Q: The target is the excreted virulence factor EspC from Actinoplanes, or possibly one domain of it: MPDRGAELGVDLYWLSTVANDDLPSVANVFTDASTNLSSAGASVDALMRRPSAFGGGTSPIFEGWHGLHATTLRFLNDTVDSLEDTSRALNLAIDHYTDTDTEAKRAFDEKTAQLGAATPAPVK

The starting binder is a nanobody, numbered sequentially along its chain rather than by an antibody scheme: QVQLVESGGGLVQAGGSLRLSCAASGFTSRIYEMAWYRQAPGKEREWVAAIIGRYGRTKYADSVKGRFTISRDNAKNTVYLQMNSLKPEDTAVYYCYVDSGDIYWGQGTQVTVSA

The predicted pose of the binder on its target:
Amino acid sequence: MPDRGAELGVDLYWLSTVANDDLPSVANVFTDASTNLSSAGASVDALMRRPSAFGGGTSPIFEGWHGLHATTLRFLNDTVDSLEDTSRALNLAIDHYTDTDTEAKRAFDEKTAQLGAATPAPVK
Amino acid sequence: QVQLVESGGGLVQAGGSLRLSCAASGFTSRIYEMAWYRQAPGKEREWVAAIIGRYGRTKYADSVKGRFTISRDNAKNTVYLQMNSLKPEDTAVYYCYVDSGDIYWGQGTQVTVSA
Repeated sequence: MPDRGAELGVDLYWLSTVANDDLPSVANVFTDASTNLSSAGASVDALMRRPSAFGGGTSPIFEGWHGLHATTLRFLNDTVDSLEDTSRALNLAIDHYTDTDTEAKRAFDEKTAQLGAATPAPVK
Repeated sequence: QVQLVESGGGLVQAGGSLRLSCAASGFTSRIYEMAWYRQAPGKEREWVAAIIGRYGRTKYADSVKGRFTISRDNAKNTVYLQMNSLKPEDTAVYYCYVDSGDIYWGQGTQVTVSA
């Protein structure tokens, strides 16, 4: 019979590279976008706090900008959280299967030694 | 009622350290991001550091990377900025920023770094 534990261990290794390299790399891109958008919004907010320049009341354009900006920031931050949730869930699953299947653990560890442990993308 | 209360500013010599705190209260919805901004006289407000999301991913402006550390205490809804190796260029009013779906700013705390 084929060694099903060894096949599982190899699959878990490649899944670990998704969990620990690919997903964190994408999360980092979204994190950078979030901080850039926050900074841009802070600049706009400072300009809009000068009421005499804008007639003393709220402008429909300012309200539209504020709503779009807040919604976009929420989307970016929710996406980062979802990517991190997925990475953590994958790692928990990998730990579970490598803890309960000795041949999967052995094959996983062999692949890790052969190709290296997954590492997150560098933070710029 | 939402309140952001900053503290920890002051006068310090170059090379010194300060720790800023911002206690957030009155929030009824999830806080997505907490951050620090600063504004020197005659300059635009600039982003310094942020702590983002449920898991607290951190990011820093290049000018403070390696010297400043943002952290938070979720039990107290408080964000901190540990500022080490301070330079005269760090002199500014530091503002707490919170995004919970609406954007909130603190009143600011003065940091002055003397040569």

How does it sit on the target?

A: All structures and outcomes here are computed, and none of these binders has been made or measured. The nanobody lies against a helical surface. Its CDR1 and CDR2 bring Arg30, Arg54, Arg57 and Lys59 to the target's acidic Asp32, Asp78, Asp81, Glu84 and Asp85. Framework residues Tyr37, Trp47 and Trp105 cover the target's Thr35 to Ala42 stretch. Each candidate is compared with the reference, meaning the best design so far.

Q: What does R30P do? The binder's Arg30, in CDR1, forms salt bridges with the target's Asp78 and Asp81.

A: It is predicted to be harmless, and the reference stays. Pro30 has no lasting contact, but the binder's Arg54 picks up a salt bridge to Asp81, which may offset the loss.

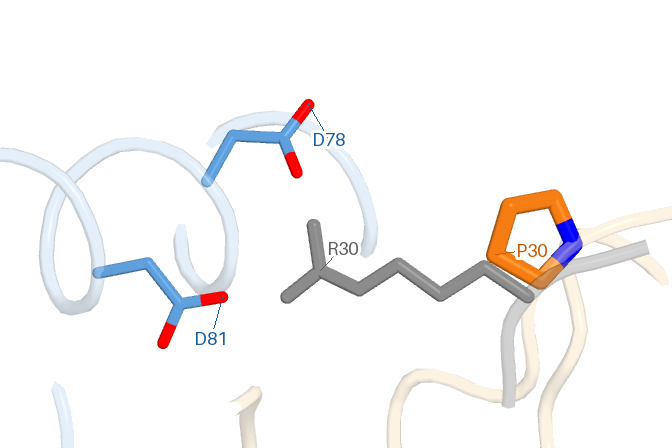
R30P beside the target's Asp78 and Asp81, with the old side chain gray, the new one orange and target residues blue. Only one of the repeated predictions is pictured each time, with dashes for its possible hydrogen bonds; the text follows the consensus of the predictions, so the two can differ.

Q: And R57T? In CDR2, Arg57 lies against the target's Ala27 and Thr31 and pairs with Glu84.

A: The candidate ranks about the same and is not kept. Thr57 hydrogen-bonds to Glu84, so a short polar side chain can apparently stand in. The binder's Ile52 and Ile103 gain packing, while its Arg30 lets go of the target's Asp78 and its Glu33 of Ser38.

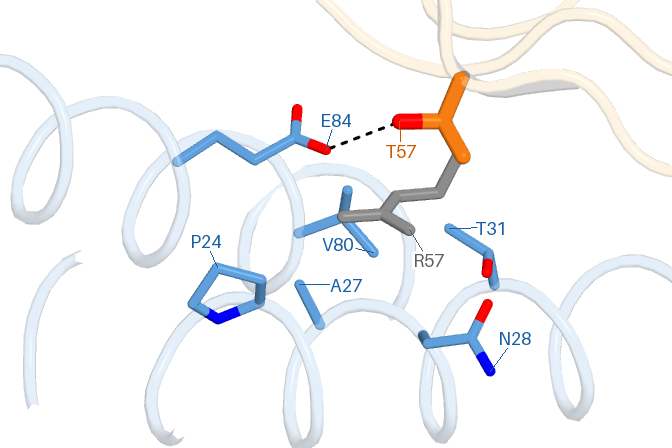
R57T with the target's Ala27, Thr31 and Glu84.

Q: Tyr32 in CDR1 rests on the target's Arg74 and Asn77. What happens with Y32R?

A: Predicted affinity hardly moves, so Tyr32 stays. Arg32 forms a salt bridge with the target's Asp78 but also lies against the like-charged Arg74. Attraction and repulsion may roughly cancel.

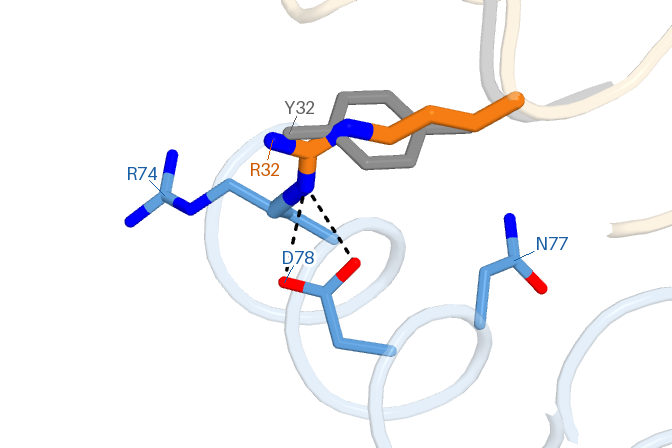
Y32R with the target's Arg74, Asn77 and Asp78.

Q: How about R54K? Arg54 in CDR2 leans on the target's Asp81, bonds to it through the backbone, and pairs with Asp85.

A: The modelled interaction is about as strong, and the reference is unchanged. Lys54 keeps the backbone hydrogen bond and the salt bridge, though not the packing. Either positive side chain seems to suit this acidic spot.

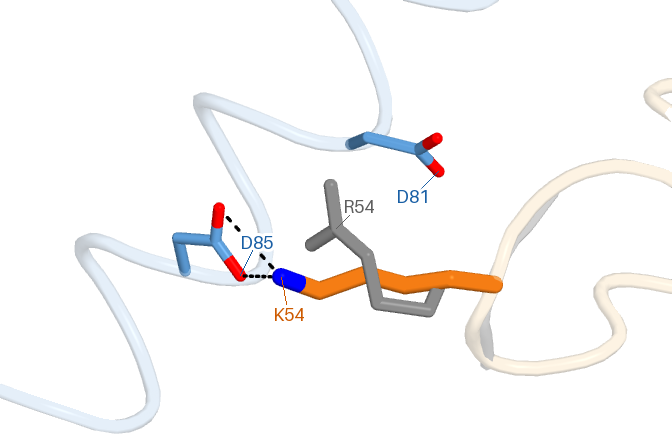
R54K with the target's Asp81 and Asp85.

Q: In CDR3, Asp99 only grazes the target's Leu73 and Asn77. What comes of D99G?

A: It is predicted to stabilize the complex, and this candidate becomes the reference. Gly99 makes no persistent contact, but the binder's Arg54 gains a salt bridge to Asp81 and its Asp102 a hydrogen bond to the target's His66. The likely benefit is removing a charge that is costly to shield from water beside a leucine.

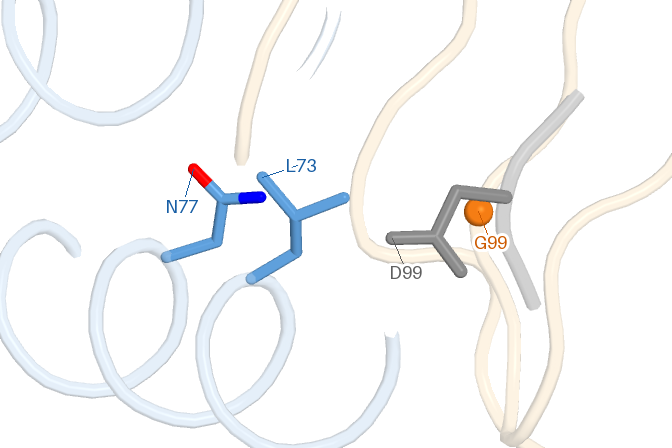
D99G with the target's Leu73 and Asn77.

Q: Tyr55 in CDR2 lies across the target's Glu84, Asp85 and Arg88 and hydrogen-bonds to Asp85. What about Y55D?

A: It ranks far worse and is dropped. The binder no longer has a reliable predicted placement, so new contacts cannot be read. Plausibly, aspartate both gives up the ring's broad surface and brings a negative charge up to two acidic residues.

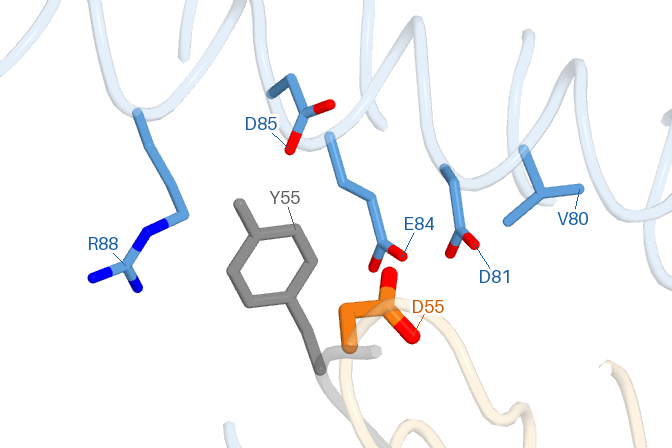
Y55D, laid onto the earlier design's pose, with the target's Glu84, Asp85 and Arg88.

Q: Suppose A50N, Y55W and K59Y come together in CDR2. Ala50 brushes the target's Thr35, Tyr55 covers Glu84, Asp85 and Arg88, and Lys59 touches Thr31 and pairs with Asp32.

A: Predicted affinity decreases sharply, and none is kept. Yet Asn50 hydrogen-bonds to Thr35, Trp55 contacts Glu84 and Arg88 and bonds to Asp85, and Tyr59 covers Thr31 to Thr35 and bonds to Asp32. The salt bridges from the binder's Lys59 to Asp32 and Arg54 to Asp81 are gone. That may contribute, but no single mutation can be blamed.

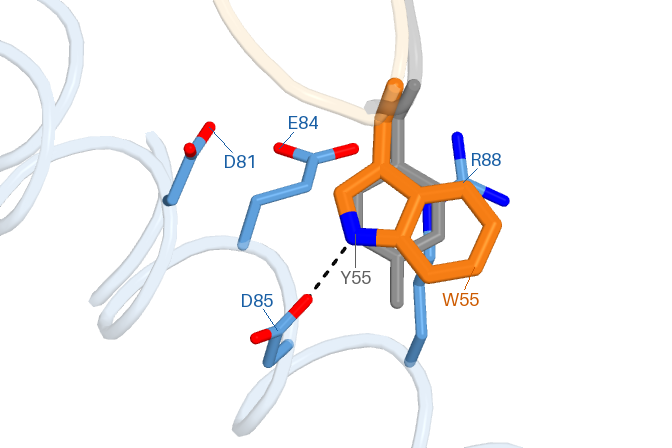
Y55W with the target's Asp81, Glu84, Asp85 and Arg88.

Q: What does R57P do, given Arg57's packing against the target's Ala27 and Thr31 and its salt bridge to Glu84?

A: The modelled interaction gets weaker, so Arg57 stays. Pro57 only skims Thr31, Val80 and Glu84, and small gains by the binder's Tyr32, Trp47 and Ile52 do not compensate. Threonine could still bond to Glu84, whereas proline cannot and may also strain the loop.

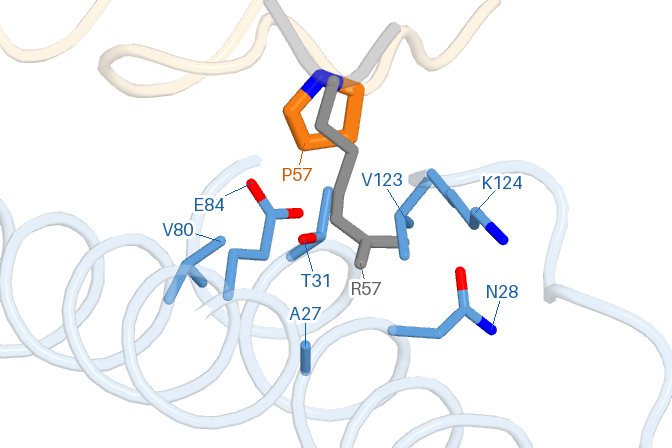
R57P with the target's Ala27, Thr31, Val80 and Glu84.

Q: Thr58 in CDR2 has no regular partner on the target. Does T58V matter?

A: It is predicted to be harmless and is not adopted. Val58 makes no lasting contact either, so trading a hydroxyl for a methyl probably changes little for the target.

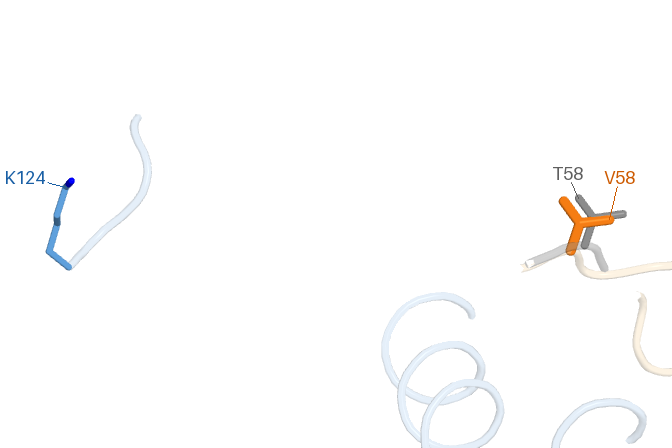
T58V with the target's Lys124.

Q: Take R30L, Y55I and G56D at once. Arg30 pairs with the target's Asp78 and Asp81, Tyr55 covers Glu84, Asp85 and Arg88, and Gly56 in CDR2 is out of contact.

A: The combination is predicted to destabilize the complex greatly and is discarded. Its binding position is too uncertain to describe. Since proline was tolerated at position 30, suspicion falls more on losing the ring or adding a negative charge near the acidic patch, though neither is isolated here.

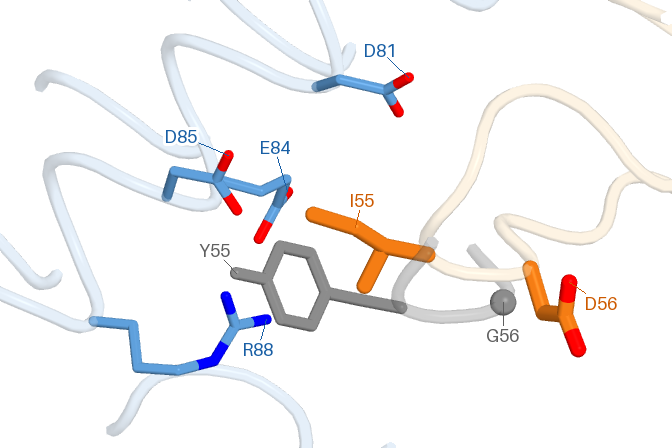
Y55I and G56D with the target's Asp81, Glu84, Asp85 and Arg88.

Q: What about Y55V alone, replacing that same tyrosine over the target's Glu84, Asp85 and Arg88?

A: It is predicted to be very harmful, and Tyr55 remains. Val55 touches the target's Glu84 and Val123 but misses Asp85 and Arg88. The binder's Arg54 also loses its salt bridge to Asp81, and its Asp102 the bond to His66. Valine is uncharged, so repulsion cannot be the whole story at this position. Tyrosine's reach and hydroxyl probably both count.

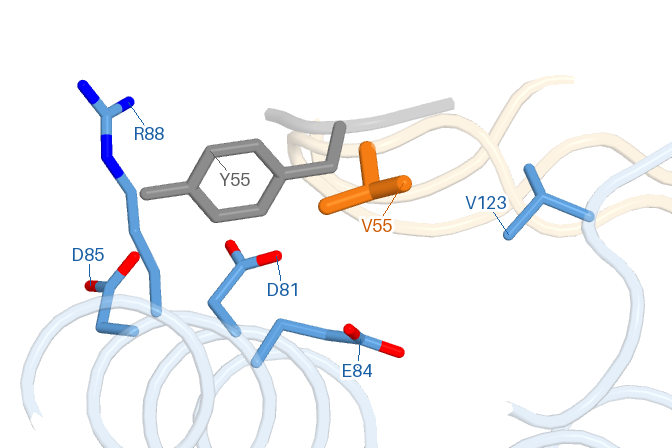
Y55V with the target's Glu84, Asp85, Arg88 and Val123.

Q: Gly101 in CDR3 is just within reach of the target's Ala70. How does G101L fare?

A: It ranks level with the reference, which stays. Leu101 only brushes Ala70 and Arg74, so the added bulk apparently finds nowhere to settle.

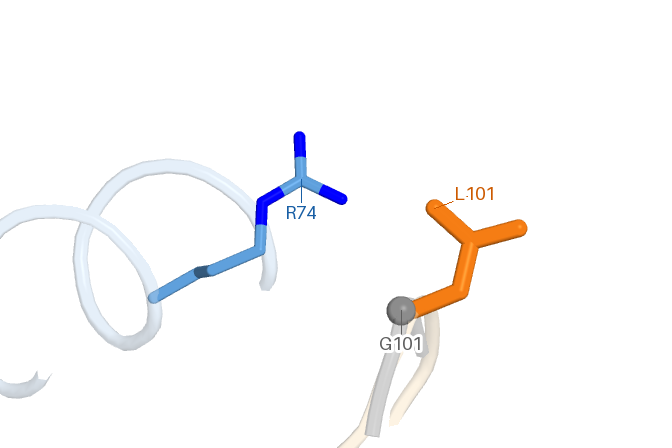
G101L with the target's Arg74.

Q: In the current reference, Tyr32 rests on the target's Leu73, Arg74 and Asn77. What follows from Y32K?

A: Predicted affinity decreases steeply, and the candidate is set aside. No dependable binding arrangement emerges. Repulsion from Arg74 is possible, but arginine was tolerated here, albeit before D99G, so charge alone is not enough and the contacts leave the difference unexplained.

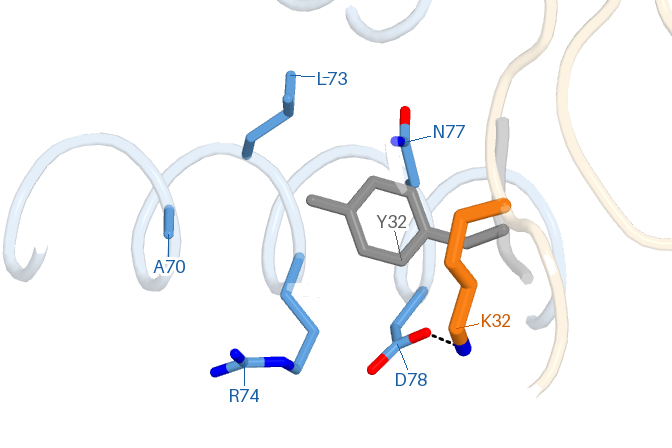
Y32K with the target's Leu73, Arg74, Asn77 and Asp78.

Q: Consider Y32T, E33Q and T58Y together. Tyr32 lies on the target's Leu73, Arg74 and Asn77, its CDR1 neighbor Glu33 now only grazes Ser34, Ser38 and Asn77, and Thr58 is out of contact.

A: The modelled interaction gets stronger, and all three pass into the new reference. Thr32 sits against Asn77 and hydrogen-bonds to it, Gln33 bonds to Ser34 and Ser38, and Tyr58 skims the target's Val123 and Lys124. The binder's Ile52, Arg57 and Lys59 also gain packing. Neutral polar groups may suit this serine and asparagine patch, but the credit belongs to the set.

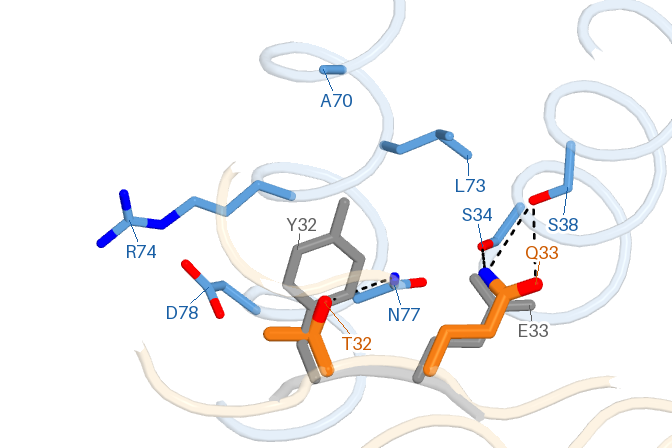
Y32T and E33Q with the target's Ser34, Ser38, Leu73, Arg74 and Asn77.

Q: Does Y58F change that light contact between Tyr58 and the target's Val123 and Lys124?

A: The mutation is predicted to be neutral, so Tyr58 stays. Phe58 rests against Lys124, while the binder's Tyr37 gains a little packing and its Lys59 loses some. The hydroxyl appears dispensable.

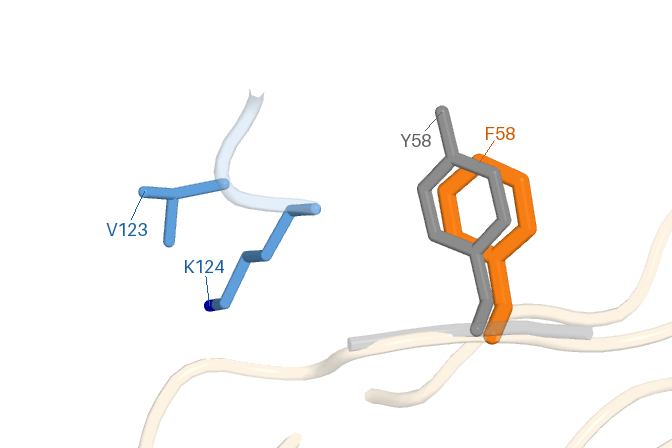
Y58F with the target's Val123 and Lys124.

Q: What about G53R, Y55H and R57Y in CDR2? Gly53 grazes the target's Asp81, and Tyr55 covers Glu84, Asp85 and Arg88. Arg57 now bonds to Asn28 and the Pro24 backbone, touches Ala27 and Val80, and pairs with Glu84.

A: This candidate ranks far worse and is not carried forward. The prediction cannot place it with confidence. Arginine may crowd the space of a glycine while two well-connected side chains are replaced, but these effects cannot be separated.

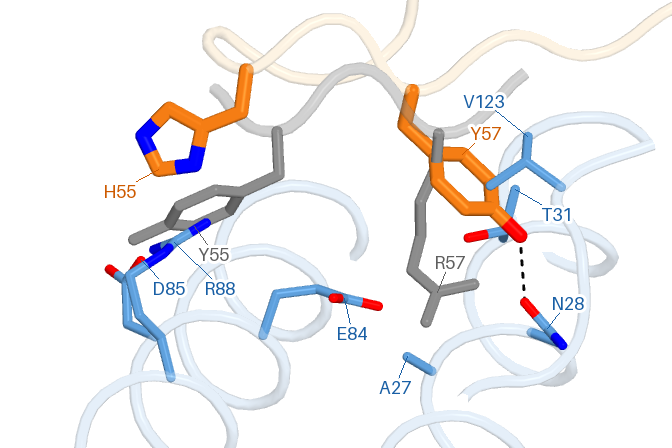
R57Y and Y55H with the target's Ala27, Asn28, Glu84, Asp85 and Arg88.

Q: Gly99 in CDR3 has no consistent contact with the target. What does G99L do?

A: Predicted affinity increases, making this the reference. Leu99 settles against the target's Leu73. The binder's Lys59 takes over from Arg57 in bonding to Asn28, while Thr32 loses a hydrogen bond and Arg54 its salt bridge to Asp81. The order of leucine over glycine over aspartate suggests a hydrophobic site, where removing charge helps and adding nonpolar surface helps further.

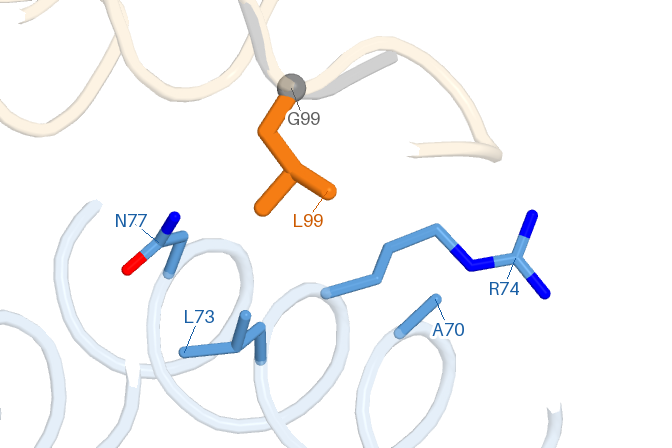
G99L with the target's Ala70, Leu73, Arg74 and Asn77.

Q: And K59Y by itself? Lys59 hydrogen-bonds to the target's Asn28, lies along Thr31 and Thr35, and pairs with Asp32.

A: It is predicted to destabilize the complex, so Lys59 stays. Tyr59 keeps the contact with both threonines but loses the hydrogen bond and salt bridge. The positive charge probably matters, since the earlier candidate containing Tyr59 fared poorly even with a hydrogen bond to Asp32.

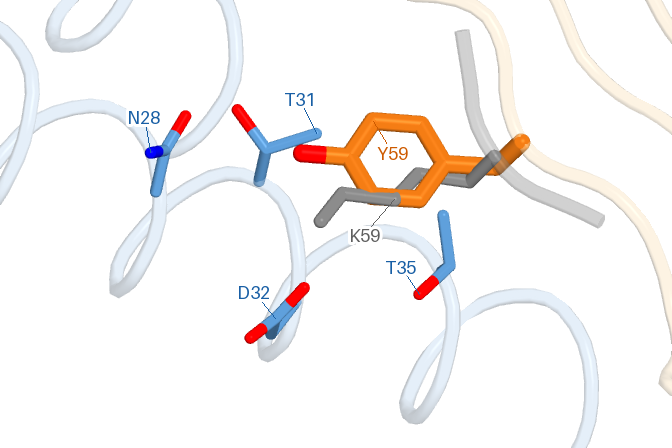
K59Y with the target's Asn28, Thr31, Asp32 and Thr35.

Q: Which design comes out best overall?

A: The one carrying Y32T, E33Q, T58Y and D99L, the last reached by way of glycine. It ranks far better than the start, although its predicted interface is only moderately confident.

Its sequence is: QVQLVESGGGLVQAGGSLRLSCAASGFTSRITQMAWYRQAPGKEREWVAAIIGRYGRYKYADSVKGRFTISRDNAKNTVYLQMNSLKPEDTAVYYCYVLSGDIYWGQGTQVTVSA

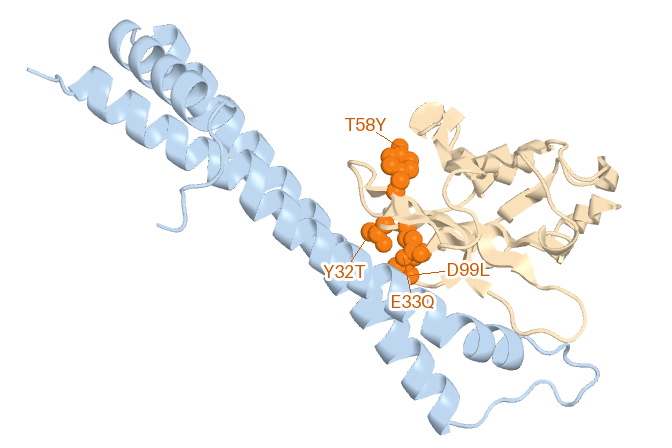
The final complex, with the target pale blue, the binder pale orange and side chains that differ from the start as orange spheres.

Q: What does this target want from a binder?

A: The predictions favor a CDR2 matched to the target's acidic surface. That means tyrosine at binder position 55 over Glu84, Asp85 and Arg88, lysine at 59 facing Asp32, arginine or lysine at 54 facing Asp85, and a hydrogen-bond donor such as arginine or threonine at 57 facing Glu84.

They also favor leucine at binder position 99 against the target's Leu73 and, as part of a set with Tyr58, neutral polar Thr32 and Gln33 facing Asn77 and Ser38. The binder's Tyr37, Trp47, Ile52 and Trp105 provide packing but were never varied, while positions 30, 58 and 101 look more tolerant.

They disfavor small or acidic replacements for Tyr55, proline at 57, tyrosine at 59, lysine at 32 and aspartate at 99.